Substitutions in a minibinder against a Halobacillus DUF6438 protein

The starting design was a 68-residue helical minibinder that set its first and third helices against a DUF6438 domain-containing protein from Halobacillus. Every structure and outcome described here was computed, and none comes from a binding measurement.

Target sequence: MFKTLTLERTACEGESPVYKVNISSDGDVDWEGREHVRMDGHHTWTLDEEEVQQLNELIEDFNYMSYQYIQGDRQSDSAHPYCKTSVQNEKGCYREINHYLGDTLQIGRDLEVFEEKVEEIAGTRAYIGNLNPS

Starting binder: SRLINEWVRDRDEDVAEARRARLPVAEVAAELRVLYEALVRRLRRGGASEDDLRFLRGMHEIFLRRLQ

Modelled complex:
């Protein structure tokens, strides 16, 4: 069971969204919109119990606490952002994964799916400004 | 855009409080509708874009869903 889940999309030279979201096991979501998002600044909302359970299942099914991410040979640069995630579980174990999105190797594809599912369950797409299901 | 941002923040807080206090869903939904319609009229008078109005409607529907 997760206690805290975070996801952050960092700034780069491009126009991708820049924000951070904190999600507690109580369902509380803290959003901070920074750049290229429709809802800038601080917003909060609450997930229902089913949505929190979906996040728990996502973290467990992905095996997040043990997932092996190795960044490819491509050196990080300012043209591409990171998607940074972290999980603290109820036992106090903590893990974070810093996913460089400029990596052209296929190593991170499962990680991208995980990150997108977190955003979908948490409802962050609306605050980015994308309300269409495409 | 600043008006919509502040409205969204206020409605997020209203929904969170309604859920914590277990307020009657139908009464809260009726209040949210009044606030939504008032902002739509204000934005239309101010010449808001159709994109802004569509976004506002989408957020209103999200708030109603979260009330359940």
């Amino acid at each position: 069971m997760f206690k805290t889940l975070t996801l952050e999309r960092t700034a780069c030279e491009g126009e991708s969204p820049v924000y951070k979201v904190n999600i507690s096991s109580d369902g509380d979501v803290d959003w901070e919109g920074r750049e290229h998002v429709r809802m800038d600044g601080h917003h909060t909302w609450t997930l229902d119990e089913e949505e929190v359970q979906q996040l728990n299942e996502l973290i467990e099914d992905f095996n997040y606490m043990s997932y092996q991410y190795i960044q490819g040979d491509r050196q990080s640069d300012s043209a591409h952002p990171y998607c940074k995630t972290s999980v603290q579980n109820e036992k106090g174990c903590y893990r974070e994964i810093n996913h460089y999105l400029g990596d052209t190797l296929q190593i991170g594809r499962d990680l991208e799916v995980f990150e997108e599912k977190v955003e979908e369950i948490a409802g962050t797409r609306a605050y980015i400004g994308n309300l269409n299901p495409s | 855009s600043r008006l919509i941002n502040e409205w969204v923040r206020d409605r997020d807080e209203d929904v969170a409080e309604a859920r914590r206090a277990r307020l009657p869903v139908a009464e809260v939904a009726a209040e949210l509708r009044v606030l939504y319609e008032a902002l739509v009229r204000r934005l239309r008078r101010g010449g808001a874009s159709e994109d802004d109005l569509r976004f506002l409607r989408g957020m209103h529907e999200i708030f109603l869903r979260r009330l359940q």

Binder helix 1 followed a target loop and strand. Its N5 hydrogen-bonded to target D40 and H43, V8 rested against target M39 and H43, R9 met target H43 and the H42 backbone, and D12 touched target T44 and hydrogen-bonded to target Y127. On binder helix 3, D51 and D52 formed salt bridges with target R38, while F55 covered target R38, M39 and L131. Binder M59 leaned on target Y127, and R66 hydrogen-bonded to that tyrosine while lying against target W45.

Each mutant was made from, and compared with, the best design so far, called the incumbent. All substitutions were in the binder.

N5F/R9K gave a large predicted loss, with no reliable placement on the target. Phenylalanine could not make the asparagine's hydrogen bonds to target D40 and H43, and lysine lacked the flat guanidinium group that arginine offered near target H42 and H43. Either change could have been responsible.

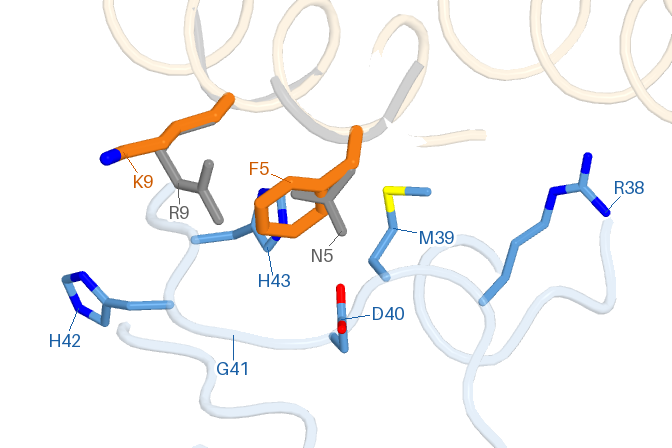
N5F/R9K laid onto the incumbent's pose near target D40, H42 and H43, with old side chains gray, new ones orange and target residues blue. Throughout, dashed lines are the polar contacts of just the one model drawn; the text counts only contacts that most of the models share.

Predicted affinity was far lower for R9K/D12K, and its position was uncertain. Besides replacing the arginine, it reversed the charge at binder position 12, where a carboxylate had hydrogen-bonded to target Y127. Lysine cannot accept such a bond, although its effect was not separated from that of R9K.

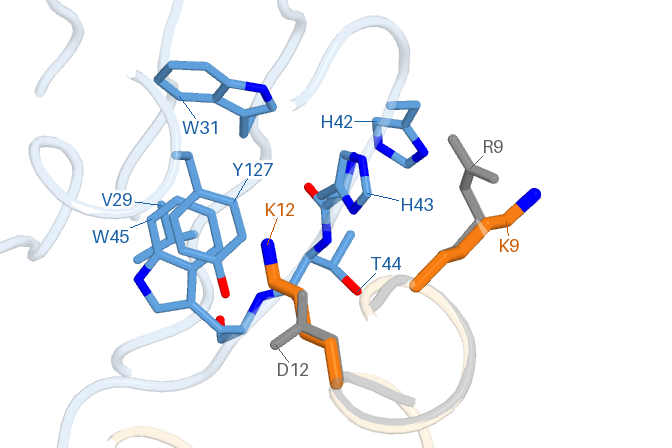
R9K/D12K laid onto the incumbent's pose beside target H42, H43, T44 and Y127.

A16R produced a predicted gain and became the incumbent. The helix 1 alanine had only grazed target T46, and the arginine brushed both T44 and T46. A long polar side chain plausibly suited this threonine-bearing strand, but such light contacts did not fully explain the gain.

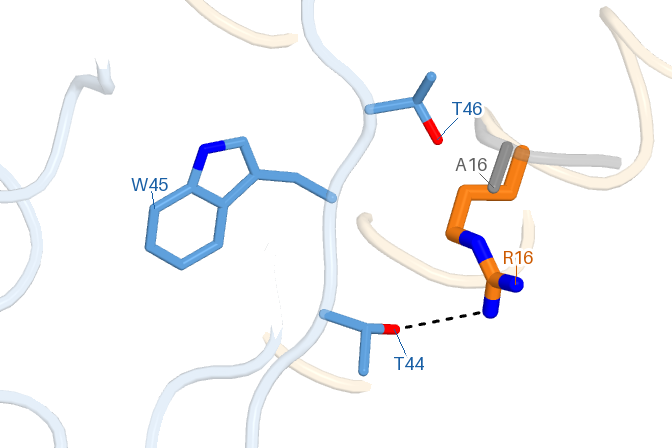
A16R beside target T44, W45 and T46.

With D12E/D51E, predicted affinity was higher, and both substitutions were carried forward. Binder E12 kept the aspartate's hydrogen bond to target Y127 and added bonds to target H43 and the T44 backbone. Binder V8 also came into contact with that tyrosine. On helix 3, E51 gave up the salt bridge to target R38. Glutamate's extra methylene may have carried the carboxylate at position 12 within reach of more partners, though neither change was tested alone.

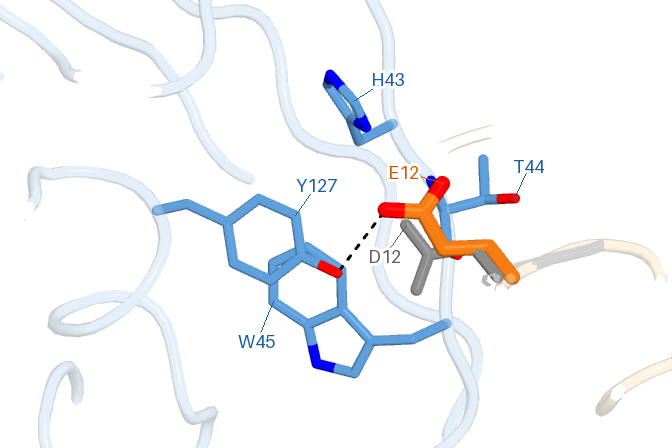
D12E beside target H43, T44, W45 and Y127.

E12K/F63Y brought a large predicted loss and could not be placed with confidence. It put a positive charge where the glutamate had bonded to target H43, T44 and Y127, and added a hydroxyl to a helix 3 ring that had skimmed target Y127. Losing the glutamate's bonds was a plausible cause, but the tyrosine may have contributed.

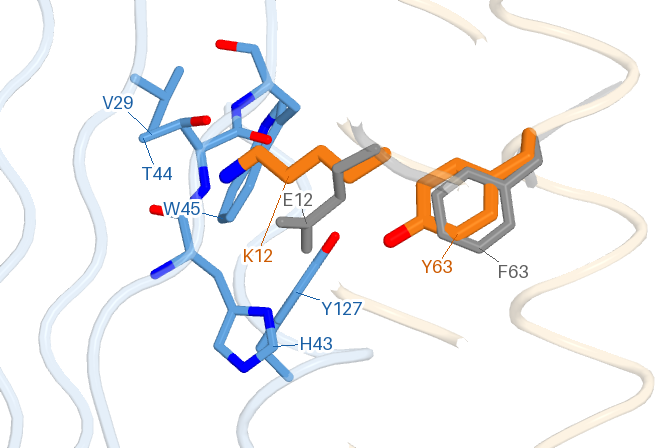
E12K/F63Y laid onto the incumbent's pose near target H43, T44 and Y127.

For E12N, predicted affinity was much lower. Asparagine still hydrogen-bonded to target Y127 and touched T44 and W45, but it missed the bonds to target H43 and the T44 backbone. Binder N5 lost its bonds to target H43 and the D40 backbone, and V8 slipped off that histidine. A new contact between binder N5 and target M39 and an internal binder R66–E51 salt bridge did not compensate. The shorter, neutral side chain seemed to loosen its neighbours' hold as well as its own.

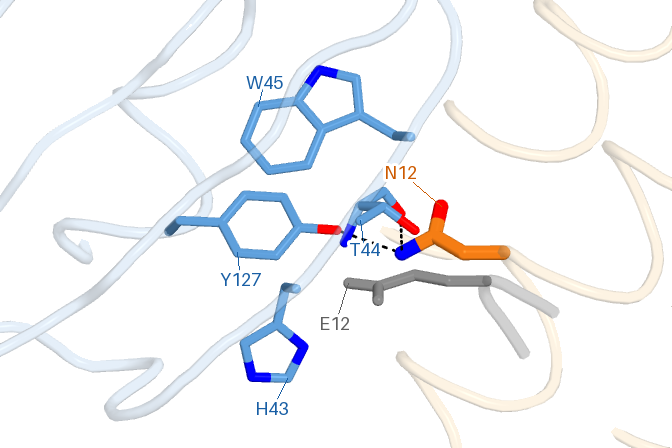
E12N beside target H43, T44, W45 and Y127.

A large predicted loss followed E12T/R16N, leaving no dependable pose. In the incumbent, binder R16 now hydrogen-bonded to target T44, which E12 also held. Both replacements were shorter and uncharged, so they may have fallen short of the strand despite being polar.

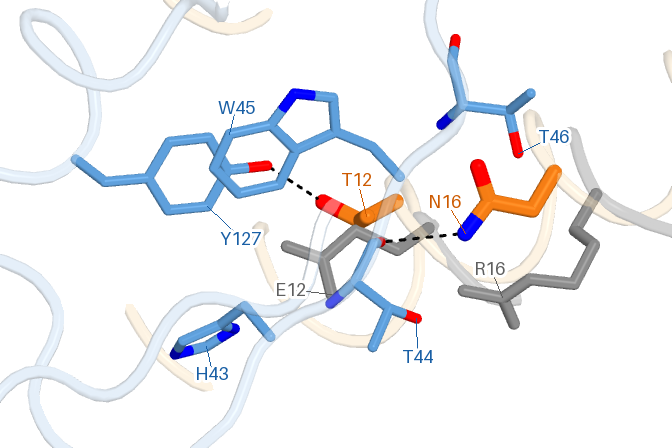
E12T/R16N near target H43, T44, T46 and Y127.

I4D/R66L was far lower in predicted affinity, and its placement was unresolved. On helix 1, a charge replaced an isoleucine at the fringe of target R38 and M39. On helix 3, leucine could not reproduce the arginine's hydrogen bond to target Y127 and had less reach toward target W45. Their separate effects remained unknown.

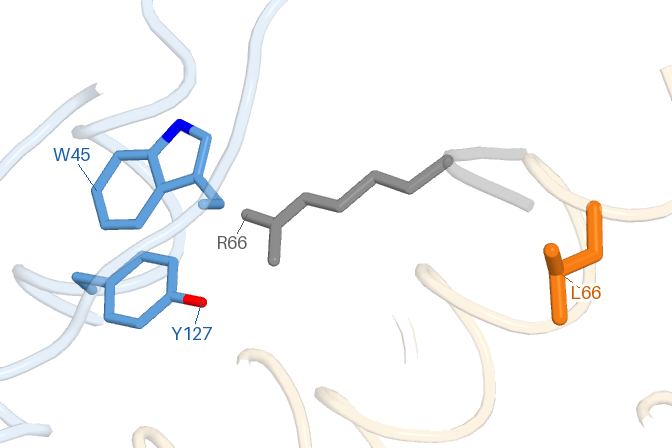
R66L laid onto the incumbent's pose beside target W45 and Y127.

G58A left predicted affinity about the same and was not kept. The added methyl group on helix 3 settled against target L131, which glycine had hardly reached. Alanine generally suits both helices and nonpolar neighbours, but this small addition brought no clear benefit.

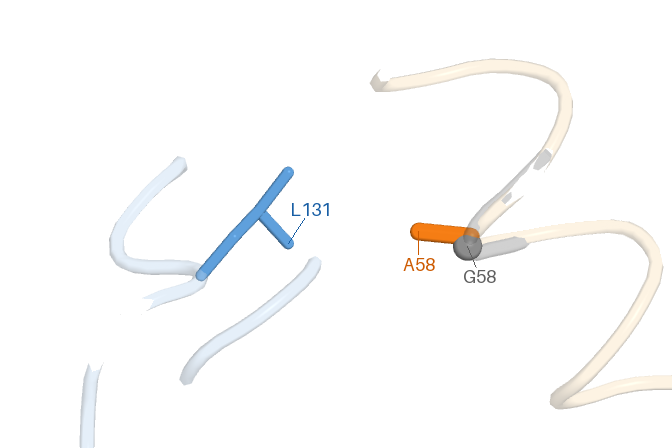
G58A beside target L131.

R9Q/E12R caused a large predicted loss, with no trustworthy binding arrangement. Glutamine removed the charge from the side chain meeting target H42 and H43. Arginine at binder position 12 offered hydrogen-bond donors where glutamate had offered acceptors, a likely mismatch with target H43, T44 and Y127, though it was not tested alone.

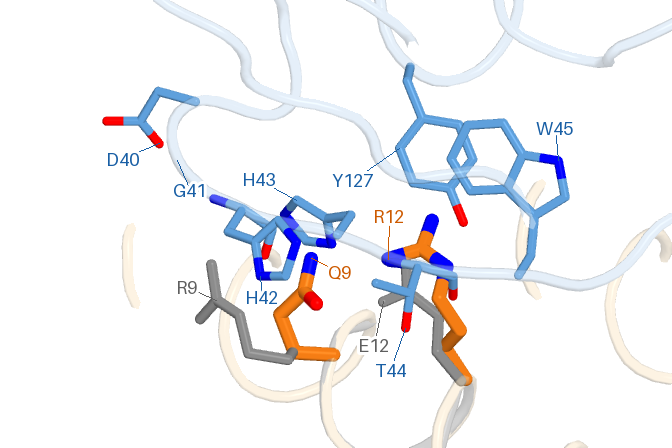
R9Q/E12R laid onto the incumbent's pose near target H42, H43, T44 and Y127.

Predicted affinity was essentially unchanged by R19T, so the incumbent stayed. The helix 1 arginine had made only a glancing contact with target T46, and threonine made no lasting contact with the target. This edge of the interface appeared to contribute little.

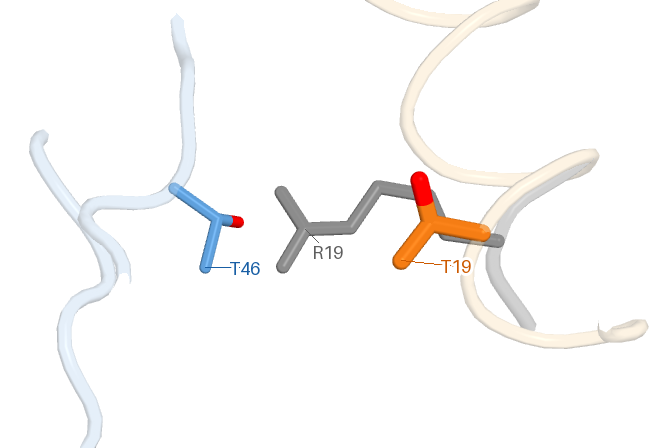
R19T beside target T46.

R66W led to a large predicted loss, and no convincing pose emerged. Tryptophan might seem a natural partner for target W45 and Y127, but arginine had already lain against both rings while hydrogen-bonding to the tyrosine. The site probably favored that flexible reach and polar tip over a rigid, bulky ring.

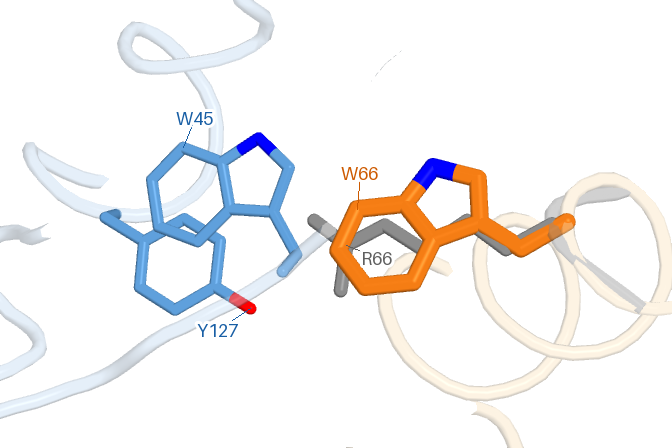
R66W laid onto the incumbent's pose beside target W45 and Y127.

L23S/F55Y gave a predicted gain and became the incumbent. Binder position 23 lay in a loop and had no persistent target contact as either residue. On helix 3, Y55 retained the phenylalanine's contacts with target R38, M39 and L131 and added a hydrogen bond to the target A126 backbone. Binder N5 also gained contact with target M39. A hydroxyl finding a partner without disturbing the ring's packing was an appealing explanation, but a contribution from L23S could not be excluded.

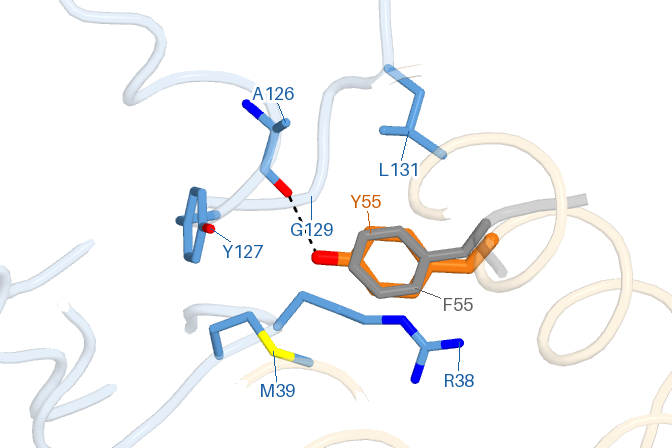
F55Y among target R38, M39, A126 and L131.

E12T on its own made predicted affinity far lower and left the binder's position in doubt. Threonine's short, branched side chain probably could not span target H43, T44 and Y127 as glutamate had, and it is also less favorable in a helix. This substitution thus sufficed for a large predicted loss even with binder R16 intact.

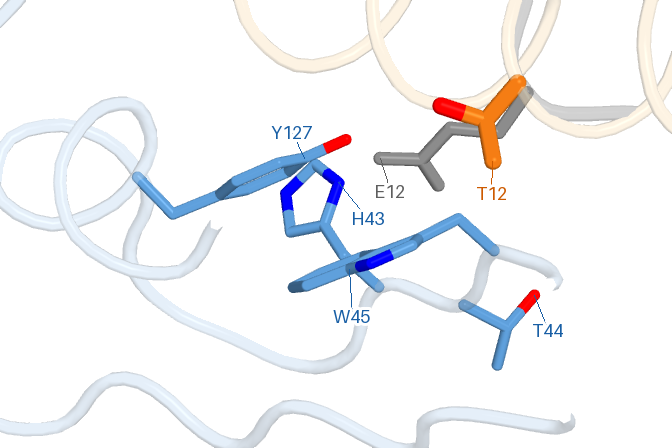
E12T laid onto the incumbent's pose beside target H43, T44 and Y127.

E12N, tried on the updated incumbent, again gave a large predicted loss. Asparagine kept the bond to target Y127 and contact with T44, but lost target H43 and the T44 backbone. This time binder R9 also lost its hydrogen bond to target H43, and binder R16 its bond to the target T44 backbone. In both backgrounds, the glutamate appeared to support other contacts along helix 1.

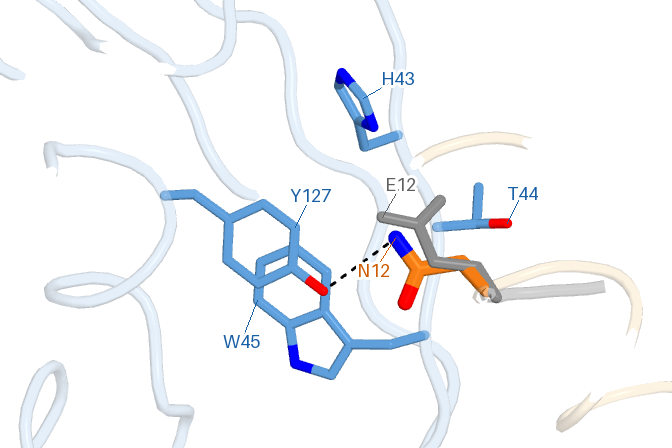
E12N beside target H43, T44, W45 and Y127.

With R9Q/R16D, predicted affinity was much lower. The binder adopted a different pose in which neither new residue consistently touched the target. The arginines had bonded to target H42, H43 and T44 from either side of binder E12, and removing both may have released helix 1 from the strand.

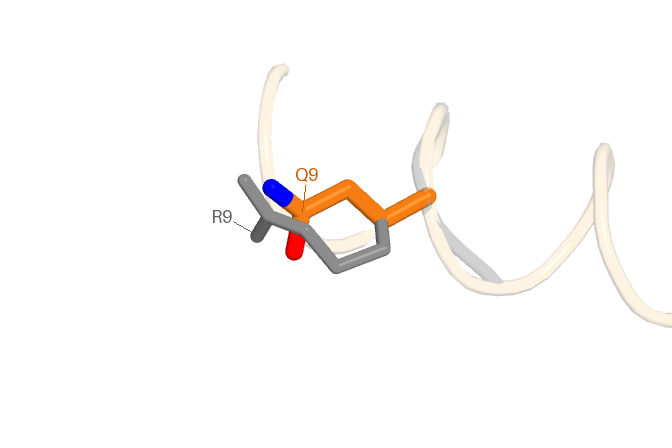
R9Q with the old binder laid onto the new pose, where no target residue is close enough to be drawn.

R9Q/E12F resulted in a large predicted loss without a well-defined pose. Phenylalanine could make none of the glutamate's hydrogen bonds to target H43, T44 and Y127, while glutamine shortened the neighbouring side chain that had reached the target H42 backbone. The effects of the two could not be separated.

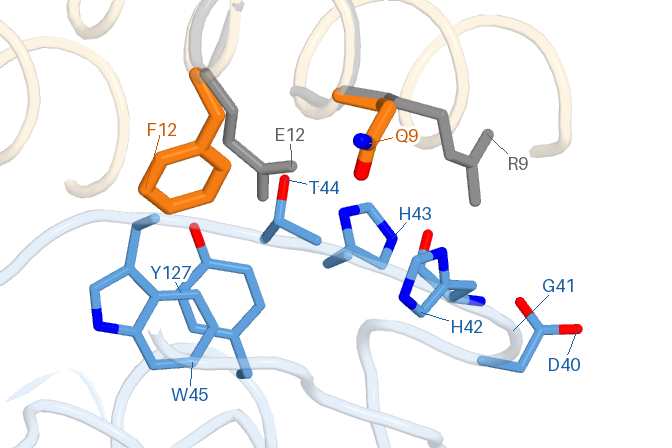
R9Q/E12F laid onto the incumbent's pose near target H42, H43, T44 and Y127.

F63L lowered predicted affinity greatly, and the mutant could not be positioned reliably. The phenylalanine had only brushed target Y127, so its target contacts did not explain the result. The ring may have supported the binder's own fold or the placement of helix 3.

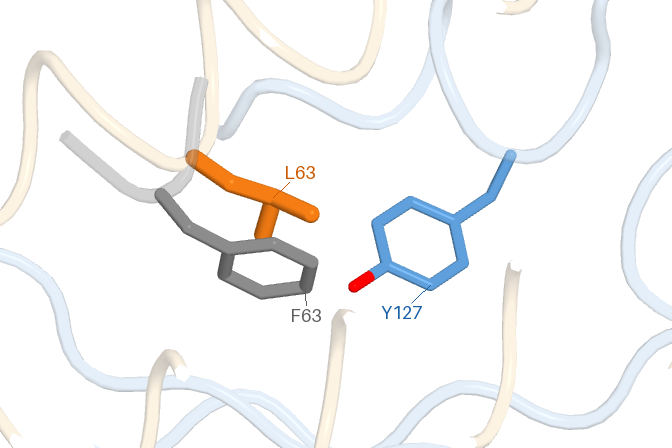
F63L beside target Y127.

The best design overall was the L23S/F55Y mutant, which also carried A16R and D12E/D51E. Its predicted affinity was far higher than the starting design's, and its interface was modelled with confidence.

Final binder: SRLINEWVRDREEDVREARRARSPVAEVAAELRVLYEALVRRLRRGGASEEDLRYLRGMHEIFLRRLQ

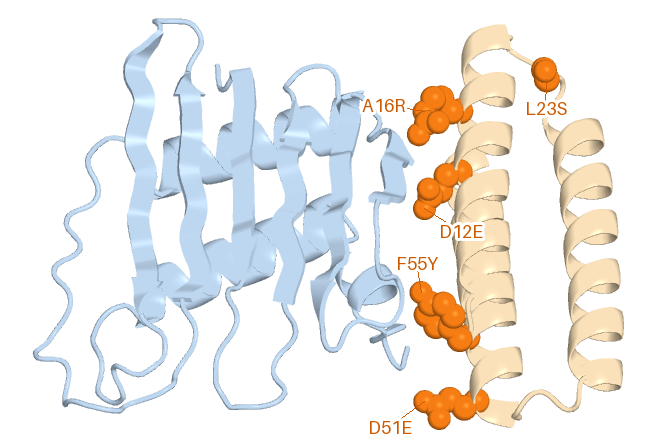
The final complex, with the target pale blue, the binder pale orange and side chains that differ from the start shown as orange spheres.

Along this target's D40 to T44 stretch, the predictions favored polar side chains able to reach both backbone and side-chain partners. The clearest case was glutamate at binder position 12, linking target H43, T44 and Y127. Asparagine and threonine there gave large predicted losses, as did every combination containing lysine, arginine or phenylalanine at that position. Arginine was favored at binder position 16. Binder N5 and R9 also looked worth keeping, although they were only ever changed alongside other residues.

Around target M39, Y127 and L131, the modelled interface relied on nonpolar contact from binder V8, M59 and an aromatic ring at position 55, where tyrosine could also bond to the target A126 backbone. Binder D52 supplied the acidic partner for target R38. The predictions favored keeping binder R66 against target W45 and Y127 and avoiding tryptophan there, and keeping binder F63 over leucine despite its slight contact. Binder positions 19 and 58 tolerated the substitutions tried, with no clear predicted gain or loss.